Biochemist: The target is a DUF2247 family protein from Actinopolyspora.

Target sequence: MKEFQVLRSLGLASWAALRYGLEENWVSFEDVSTYAADVLAEEREDADDRAVRLAVYDFEGKEESLDLCSQLEKMKNENECPGKILKKWILAKLIAIDRNWGDPEEKASELDVNYAMLGYQEEMLLDHQERVNFHSSCNTYGTGHYNEVILSVDMASPLDEARRLINELSEELSVRRDC

Starting minibinder: MKSVRESYREASKELRVIVDDFLADSDFKSRRGRIIIVIVMLEEMIEVTKEMLEELEENGDDDDDDDDDEEDFEFLEYKLNFLERRLEVLRNRL

Computed backbone of the complex, before any changes:
Amino acid sequence: MKEFQVLRSLGLASWAALRYGLEENWVSFEDVSTYAADVLAEEREDADDRAVRLAVYDFEGKEESLDLCSQLEKMKNENECPGKILKKWILAKLIAIDRNWGDPEEKASELDVNYAMLGYQEEMLLDHQERVNFHSSCNTYGTGHYNEVILSVDMASPLDEARRLINELSEELSVRRDC
Amino acid sequence: MKSVRESYREASKELRVIVDDFLADSDFKSRRGRIIIVIVMLEEMIEVTKEMLEELEENGDDDDDDDDDEEDFEFLEYKLNFLERRLEVLRNRL
């Protein structure tokens, strides 16, 4: 999936991001296998038997691969909160849209297709109090701002707003180390 | 009757036993040993995939009422290209 390759290129790929993406069908088993091979090739601390199995097995369903990713997530002590993981995926999807098309109208249409999926995910991750505080403090880029970008009547404007959100998420994720 | 995709998965599943044997062997507990396991398994699956492609080309119009053997060919070509790219990456890091 092109979105996971964006995460890899940004240095934002993690076992937690893979687990989340597997649960949401945003990654393929080839993506998991590729990341596991990266881990092995770089001789990282998570380059163990589980990474070998993820690199070579052809899984029938996602349950076994999810379990292995979850174990590696725990072993690396990846304490990423769900909101941070979702922001990584939002960033990757926006960058993939911005990079892979030349036609602004097609990009705006793809942004619209992704809205419901991303908005639904954001709603599921927030509890009631966090939703209230999140939306109140969202003079920044959350679901509401993402909706504004999608619904712009100026086709150049939706891409400009998406690029602003890309810049802001990129800055936030490079600075934020904890949740 | 087994599809091409099913046959591919069964071959890959049979190779799991070999992976498990390697992982139980103390000689392959190092990080380098683990890369070697993956390389060996990629080489085996590449060979299996090539054999399946050869059989598909020889039997192109199977007597099944399947009208789209081209999808099976594209599946195997995709898998082969993926496996070969992965093998090259790992060999360069060994």
């Amino acid at each position: 999936m092109k979105e996971f390759q964006v995460l890899r290129s940004l240095g934002l790929a993690s076992w937690a991001a893979l687990r989340y993406g597997l649960e949401e069908n945003w990654v393929s088993f080839e993506d998991v296998s590729t990341y596991a091979a990266d881990v092995l090739a770089e001789e990282r601390e998570d380059a163990d038997d589980r990474a070998v199995r993820l690199a070579v097995y052809d899984f029938e369903g996602k349950e076994e691969s999810l379990d292995l990713c979850s174990q590696l997530e725990k072993m690396k002590n990846e304490n990423e909160c769900p909101g941070k993981i979702l922001k990584k995926w939002i960033l990757a999807k926006l960058i993939a849209i911005d990079r892979n098309w030349g036609d602004p109208e097609e990009k705006a249409s793809e942004l619209d297709v992704n809205y419901a999926m991303l908005g639904y995910q954001e709603e599921m991750l927030l509890d009631h109090q966090e939703r209230v505080n999140f939306h109140s403090s969202c003079n920044t880029y959350g679901t509401g701002h993402y909706n504004e970008v999608i619904l712009s009547v100026d086709m150049a404007s939706p891409l400009d707003e998406a690029r602003r959100l890309i810049n802001e998420l990129s800055e936030e994720l490079s600075v934020r180390r904890d949740c | 009757m087994k599809s091409v995709r099913e046959s591919y998965r069964e071959a890959s599943k049979e190779l799991r036993v070999i992976v498990d044997d390697f992982l139980a062997d103390s000689d392959f507990k190092s990080r380098r040993g683990r890369i070697i396991i993956v390389i060996v398994m990629l080489e085996e699956m590449i060979e299996v995939t090539k054999e399946m492609l050869e059989e598909l080309e020889e039997n192109g119009d199977d007597d099944d009422d399947d009208d789209d053997d081209e999808e099976d060919f594209e599946f195997l070509e995709y898998k082969l290209n993926f496996l070969e790219r992965r093998l090259e990456v790992l060999r360069n890091r060994l």

Structural biologist: Every structure and outcome here is a computed prediction, and none has been confirmed by experiment.

Biochemist: The first round is Arg31Lys, where the binder's second helix rests against target Glu43. What happens?

Structural biologist: It is predicted to be neutral, so the starting design remains the parent. Lysine keeps the charge and the contact, adding a hydrogen bond to Glu43's backbone without evident benefit.

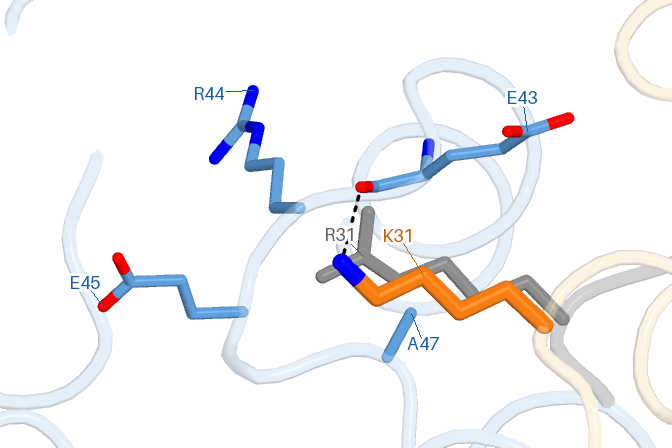
Arg31Lys near target Glu43, with the old side chain gray, the new one orange and target residues blue. Throughout, dashed lines are the polar contacts of just the one model drawn; only those that persist from model to model count as bonds in the text.

Biochemist: Binder Arg86, in helix three, touches target Ser33 and Ala37 and hydrogen-bonds to Ser33 and Ala55's backbone. What about Arg86Glu?

Structural biologist: The predicted effect is strongly negative. The binder cannot be placed reliably, possibly because glutamate cannot donate those hydrogen bonds and brings negative charge to an acidic surface.

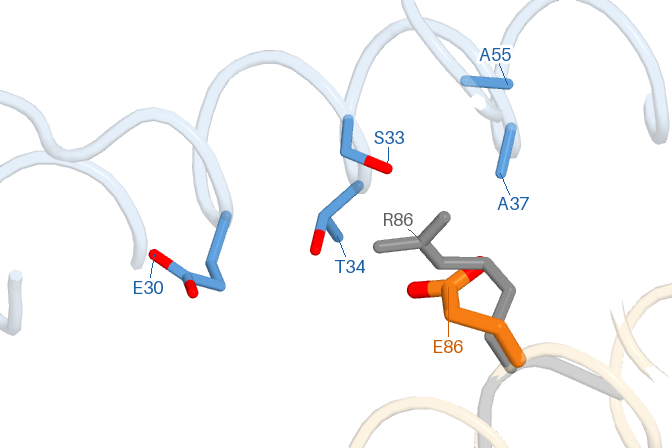
Arg86Glu superimposed on the parent's pose, beside target Ser33, Ala37 and Ala55.

Biochemist: And Arg31Pro, back at the contact with target Glu43?

Structural biologist: That ranks better and becomes the parent. Proline still touches Glu43, while binder Arg86 gains a hydrogen bond to target Thr34. Proline's rigidity may suit the start of this helix.

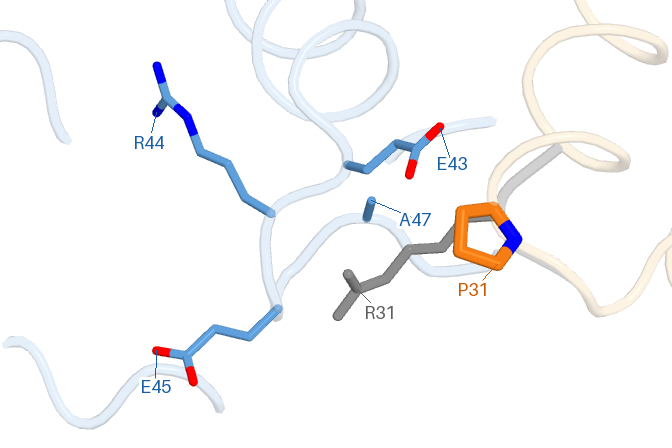
Arg31Pro beside target Glu43 and Arg44.

Biochemist: Binder Ile35, in helix two, lies against target Leu40. How does Ile35Ala fare?

Structural biologist: Predicted affinity falls sharply. Alanine hardly reaches Leu40, and new contacts elsewhere apparently cannot replace that hydrophobic packing.

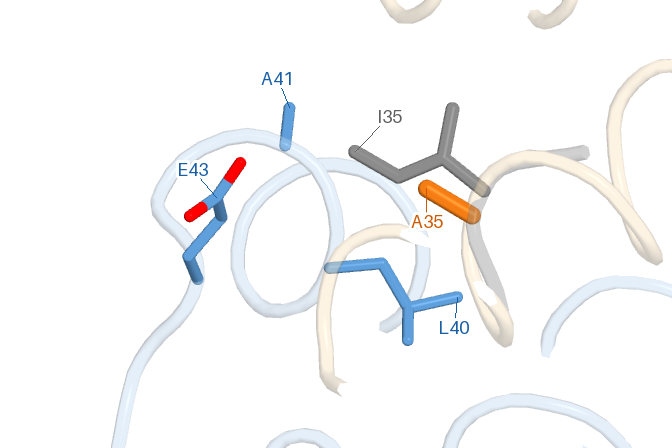
Ile35Ala opposite target Leu40 and Ala41.

Biochemist: A turn along, binder Val38 meets target Ala55 and Val56. What does Val38Tyr do?

Structural biologist: It ranks far worse. No dependable binding arrangement emerges, which suggests the ring is too large for this space.

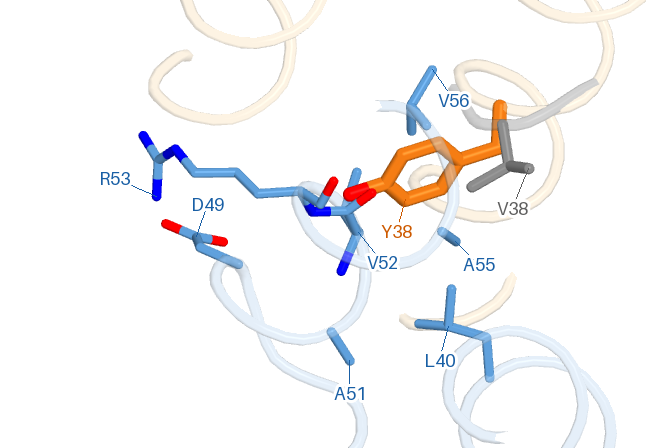
Val38Tyr overlaid on the parent's pose, near target Val52, Ala55 and Val56.

Biochemist: What about Ile35Tyr, at the contact with target Leu40?

Structural biologist: The modelled interface deteriorates badly. Tyrosine reaches target Leu40 and Ala41, but binder Tyr78 and Lys79 lose target Glu30. Taken with alanine, this suggests the site needs something of isoleucine's size and shape.

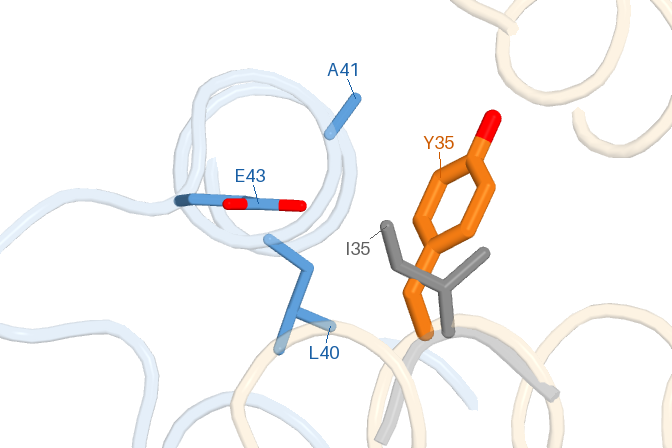
Ile35Tyr beside target Leu40 and Ala41.

Biochemist: Binder Arg34, in helix two, touches target Leu40, Asp48 and Val52 and forms a salt bridge with Asp49. What follows from Arg34Val?

Structural biologist: It is predicted to be highly deleterious. Valine loses the salt bridge and only grazes Leu40 and Val52, so both reach and charge probably matter.

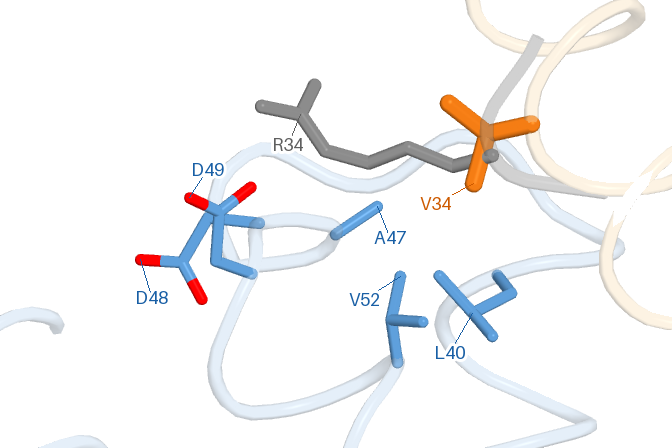
Arg34Val among target Leu40, Asp48, Asp49 and Val52.

Biochemist: In helix one, binder Lys13 pairs with target Glu60. And Lys13Glu?

Structural biologist: Predicted affinity drops steeply. The new glutamate makes no lasting target contact and is probably repelled by Glu60.

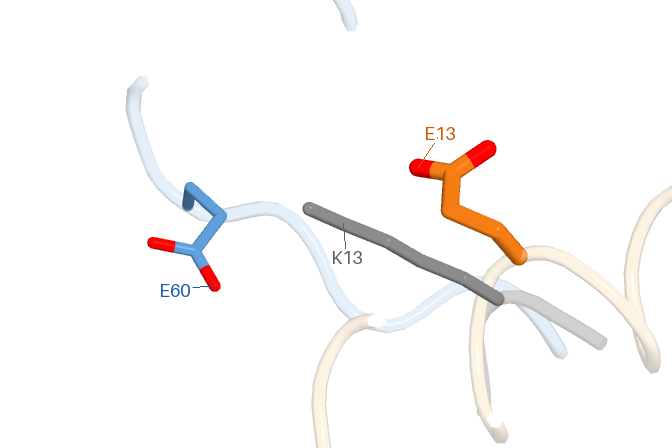
Lys13Glu near target Glu60.

Biochemist: Further along that helix, Leu23 sits against target Asp49, Val52 and Arg53. How does Leu23His rank?

Structural biologist: Much worse. Histidine keeps the first two but loses Arg53, and binder Arg86 loses its hydrogen bonds to target Ser33 and Ala55. A polar ring may fit this patch less well than leucine.

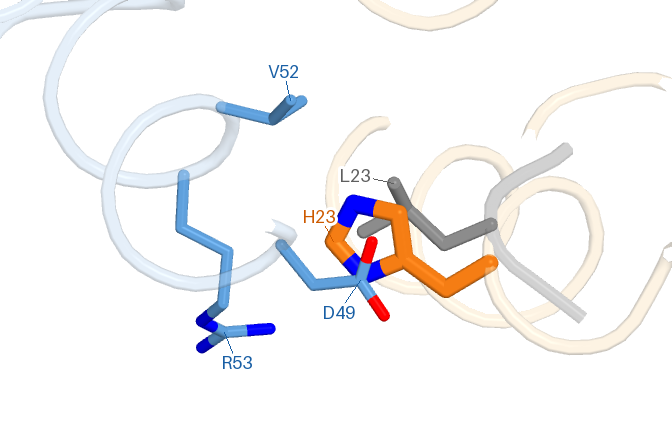
Leu23His facing target Asp49, Val52 and Arg53.

Biochemist: Binder Phe82, in helix three, leans on target Glu30. What does Phe82His bring?

Structural biologist: The modelled interface improves, and this becomes the parent, with Pro31 retained. Histidine still contacts Glu30, which now accepts a hydrogen bond from binder Tyr78. Binder Leu90 gains target Ala37, although binder Arg86 loses hydrogen bonds to target Ser33 and Thr34. A smaller, polar ring plausibly makes a better neighbor for the carboxylate.

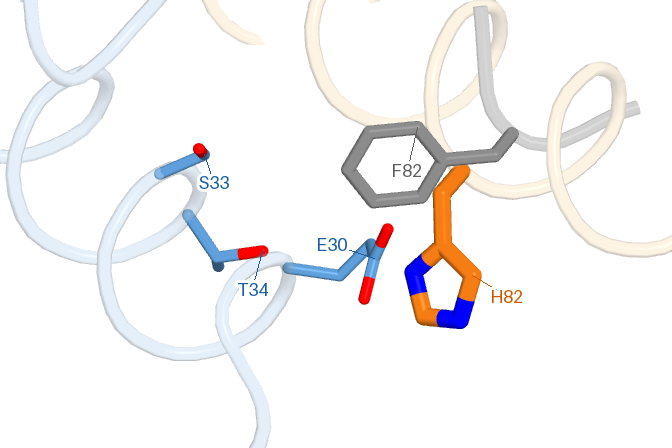
Phe82His near target Glu30, Ser33 and Thr34.

Biochemist: Binder Asp20, in helix one, forms a salt bridge with target Arg53 and a hydrogen bond with Tyr57. What about Asp20Glu?

Structural biologist: It ranks about level, so the parent stays. Both interactions survive, suggesting that either acid can span the gap.

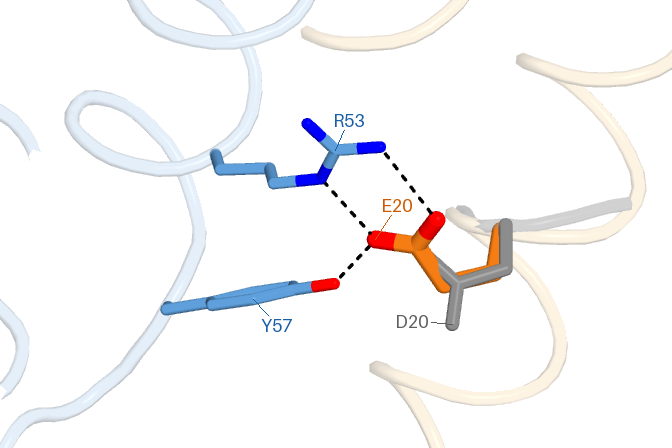
Asp20Glu with target Arg53 and Tyr57.

Biochemist: Binder Leu90, in helix three, nestles against target Ala37, Leu40 and Ala41. What happens with Leu90Asn?

Structural biologist: There is a large negative predicted effect. Asparagine only brushes Ala37, and its polar amide is probably a poor match for this hydrophobic patch.

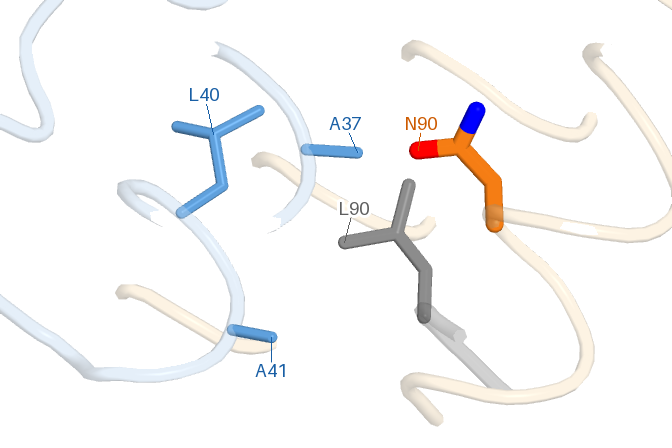
Leu90Asn opposite target Ala37, Leu40 and Ala41.

Biochemist: Tyr78, on the same binder helix, both touches and hydrogen-bonds to target Glu30. And Tyr78Phe?

Structural biologist: Predicted affinity is essentially unchanged, and the edit is not kept. The ring still contacts Glu30, so the hydroxyl's hydrogen bond looks dispensable.

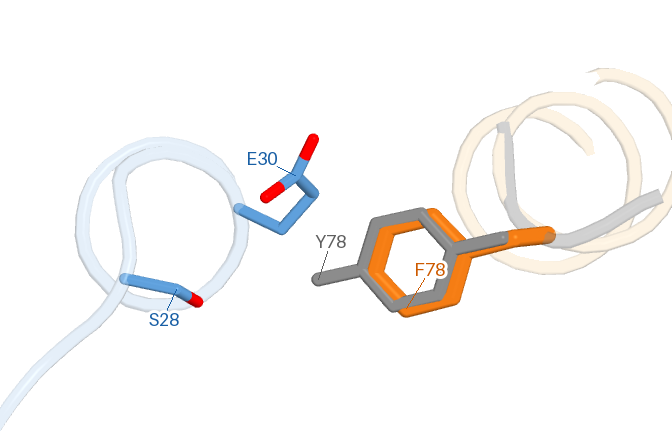
Tyr78Phe beside target Ser28 and Glu30.

Biochemist: Binder Val89, also in helix three, only skims target Arg8, Ala37, Asp38 and Ala41. How does Val89Ile do?

Structural biologist: This round is predicted to be neutral, leaving the parent in place. Isoleucine settles against Ala37, but extra contact at this seemingly peripheral position adds little.

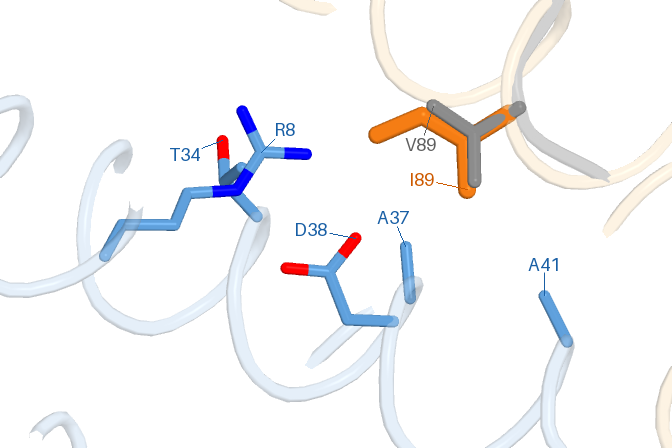
Val89Ile near target Arg8, Ala37, Asp38 and Ala41.

Biochemist: What about His82Arg, replacing the binder ring against target Glu30?

Structural biologist: The modelled interface deteriorates markedly. Arginine touches Glu30 without forming a salt bridge, and losses elsewhere include binder Arg86's contact with target Ala37. Since phenylalanine also serves here, a compact ring may matter more than positive charge.

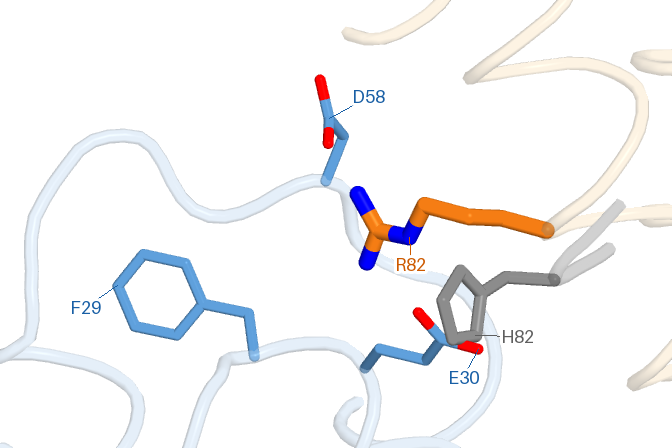
His82Arg near target Phe29, Glu30 and Asp58.

Biochemist: Binder Val38 now contacts target Val52, Ala55 and Val56. What does Val38Ala do?

Structural biologist: It ranks about the same, and valine stays. Alanine makes only glancing contact with target Leu40 and Val56. Given the tyrosine result, avoiding bulk seems more important here than filling the space.

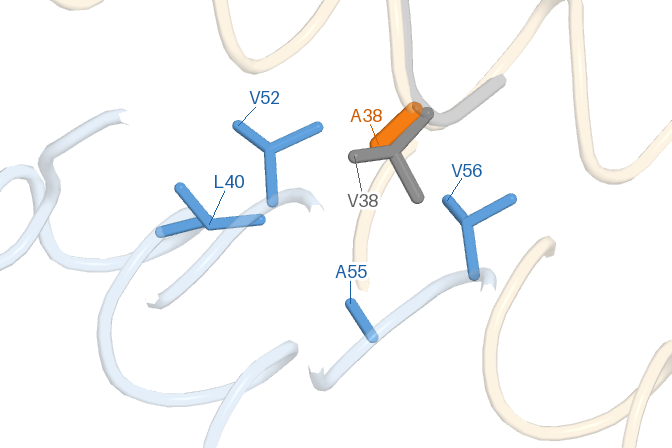
Val38Ala among target Leu40, Val52, Ala55 and Val56.

Biochemist: Binder Arg93, near the end of helix three, rests on target Ala41 and hydrogen-bonds to its backbone. And Arg93Met?

Structural biologist: Predicted affinity falls. Methionine preserves the packing but cannot donate the hydrogen bond, which probably explains the decline.

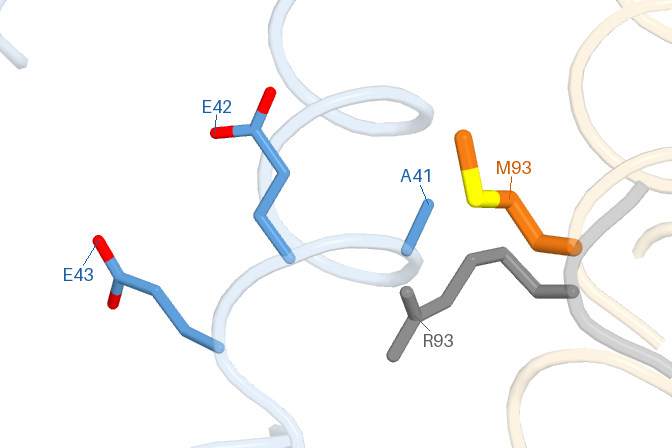
Arg93Met beside target Ala41, Glu42 and Glu43.

Biochemist: Which design ranks best overall?

Structural biologist: The one carrying Arg31Pro and Phe82His, which ranks better than the start and has a confidently predicted interface.

Its sequence: MKSVRESYREASKELRVIVDDFLADSDFKSPRGRIIIVIVMLEEMIEVTKEMLEELEENGDDDDDDDDDEEDFEFLEYKLNHLERRLEVLRNRL

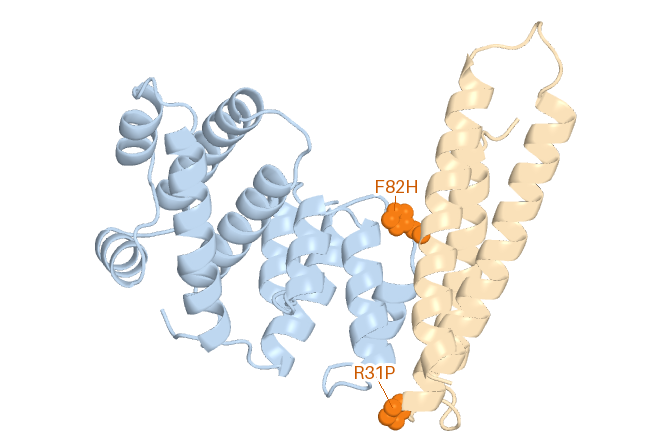
The final complex, with the target pale blue, the binder pale orange, and the Arg31Pro and Phe82His side chains as orange spheres.

Biochemist: So what does this target want from a binder?

Structural biologist: The predictions favor well-fitted aliphatic side chains: binder Ile35 and Leu90 on the patch around target Leu40, and binder Leu23 against target Val52 and Arg53. Around these, they favor arginine at binder position 34 for target Asp49, and at 86 and 93 for the backbone of target Ala55 and Ala41. Lysine is preferred to glutamate at binder position 13, although in the final model it is binder Arg9 that pairs with target Glu60.

They also favor proline at binder position 31 and histidine at 82, beside target Glu30, while conservative edits at binder positions 20, 78 and 89 make little difference. They argue against acids at 13 or 86, polar replacements at 23 or 90, a much smaller or larger residue at 35, a short one at 34, bulk at 38 and arginine at 82.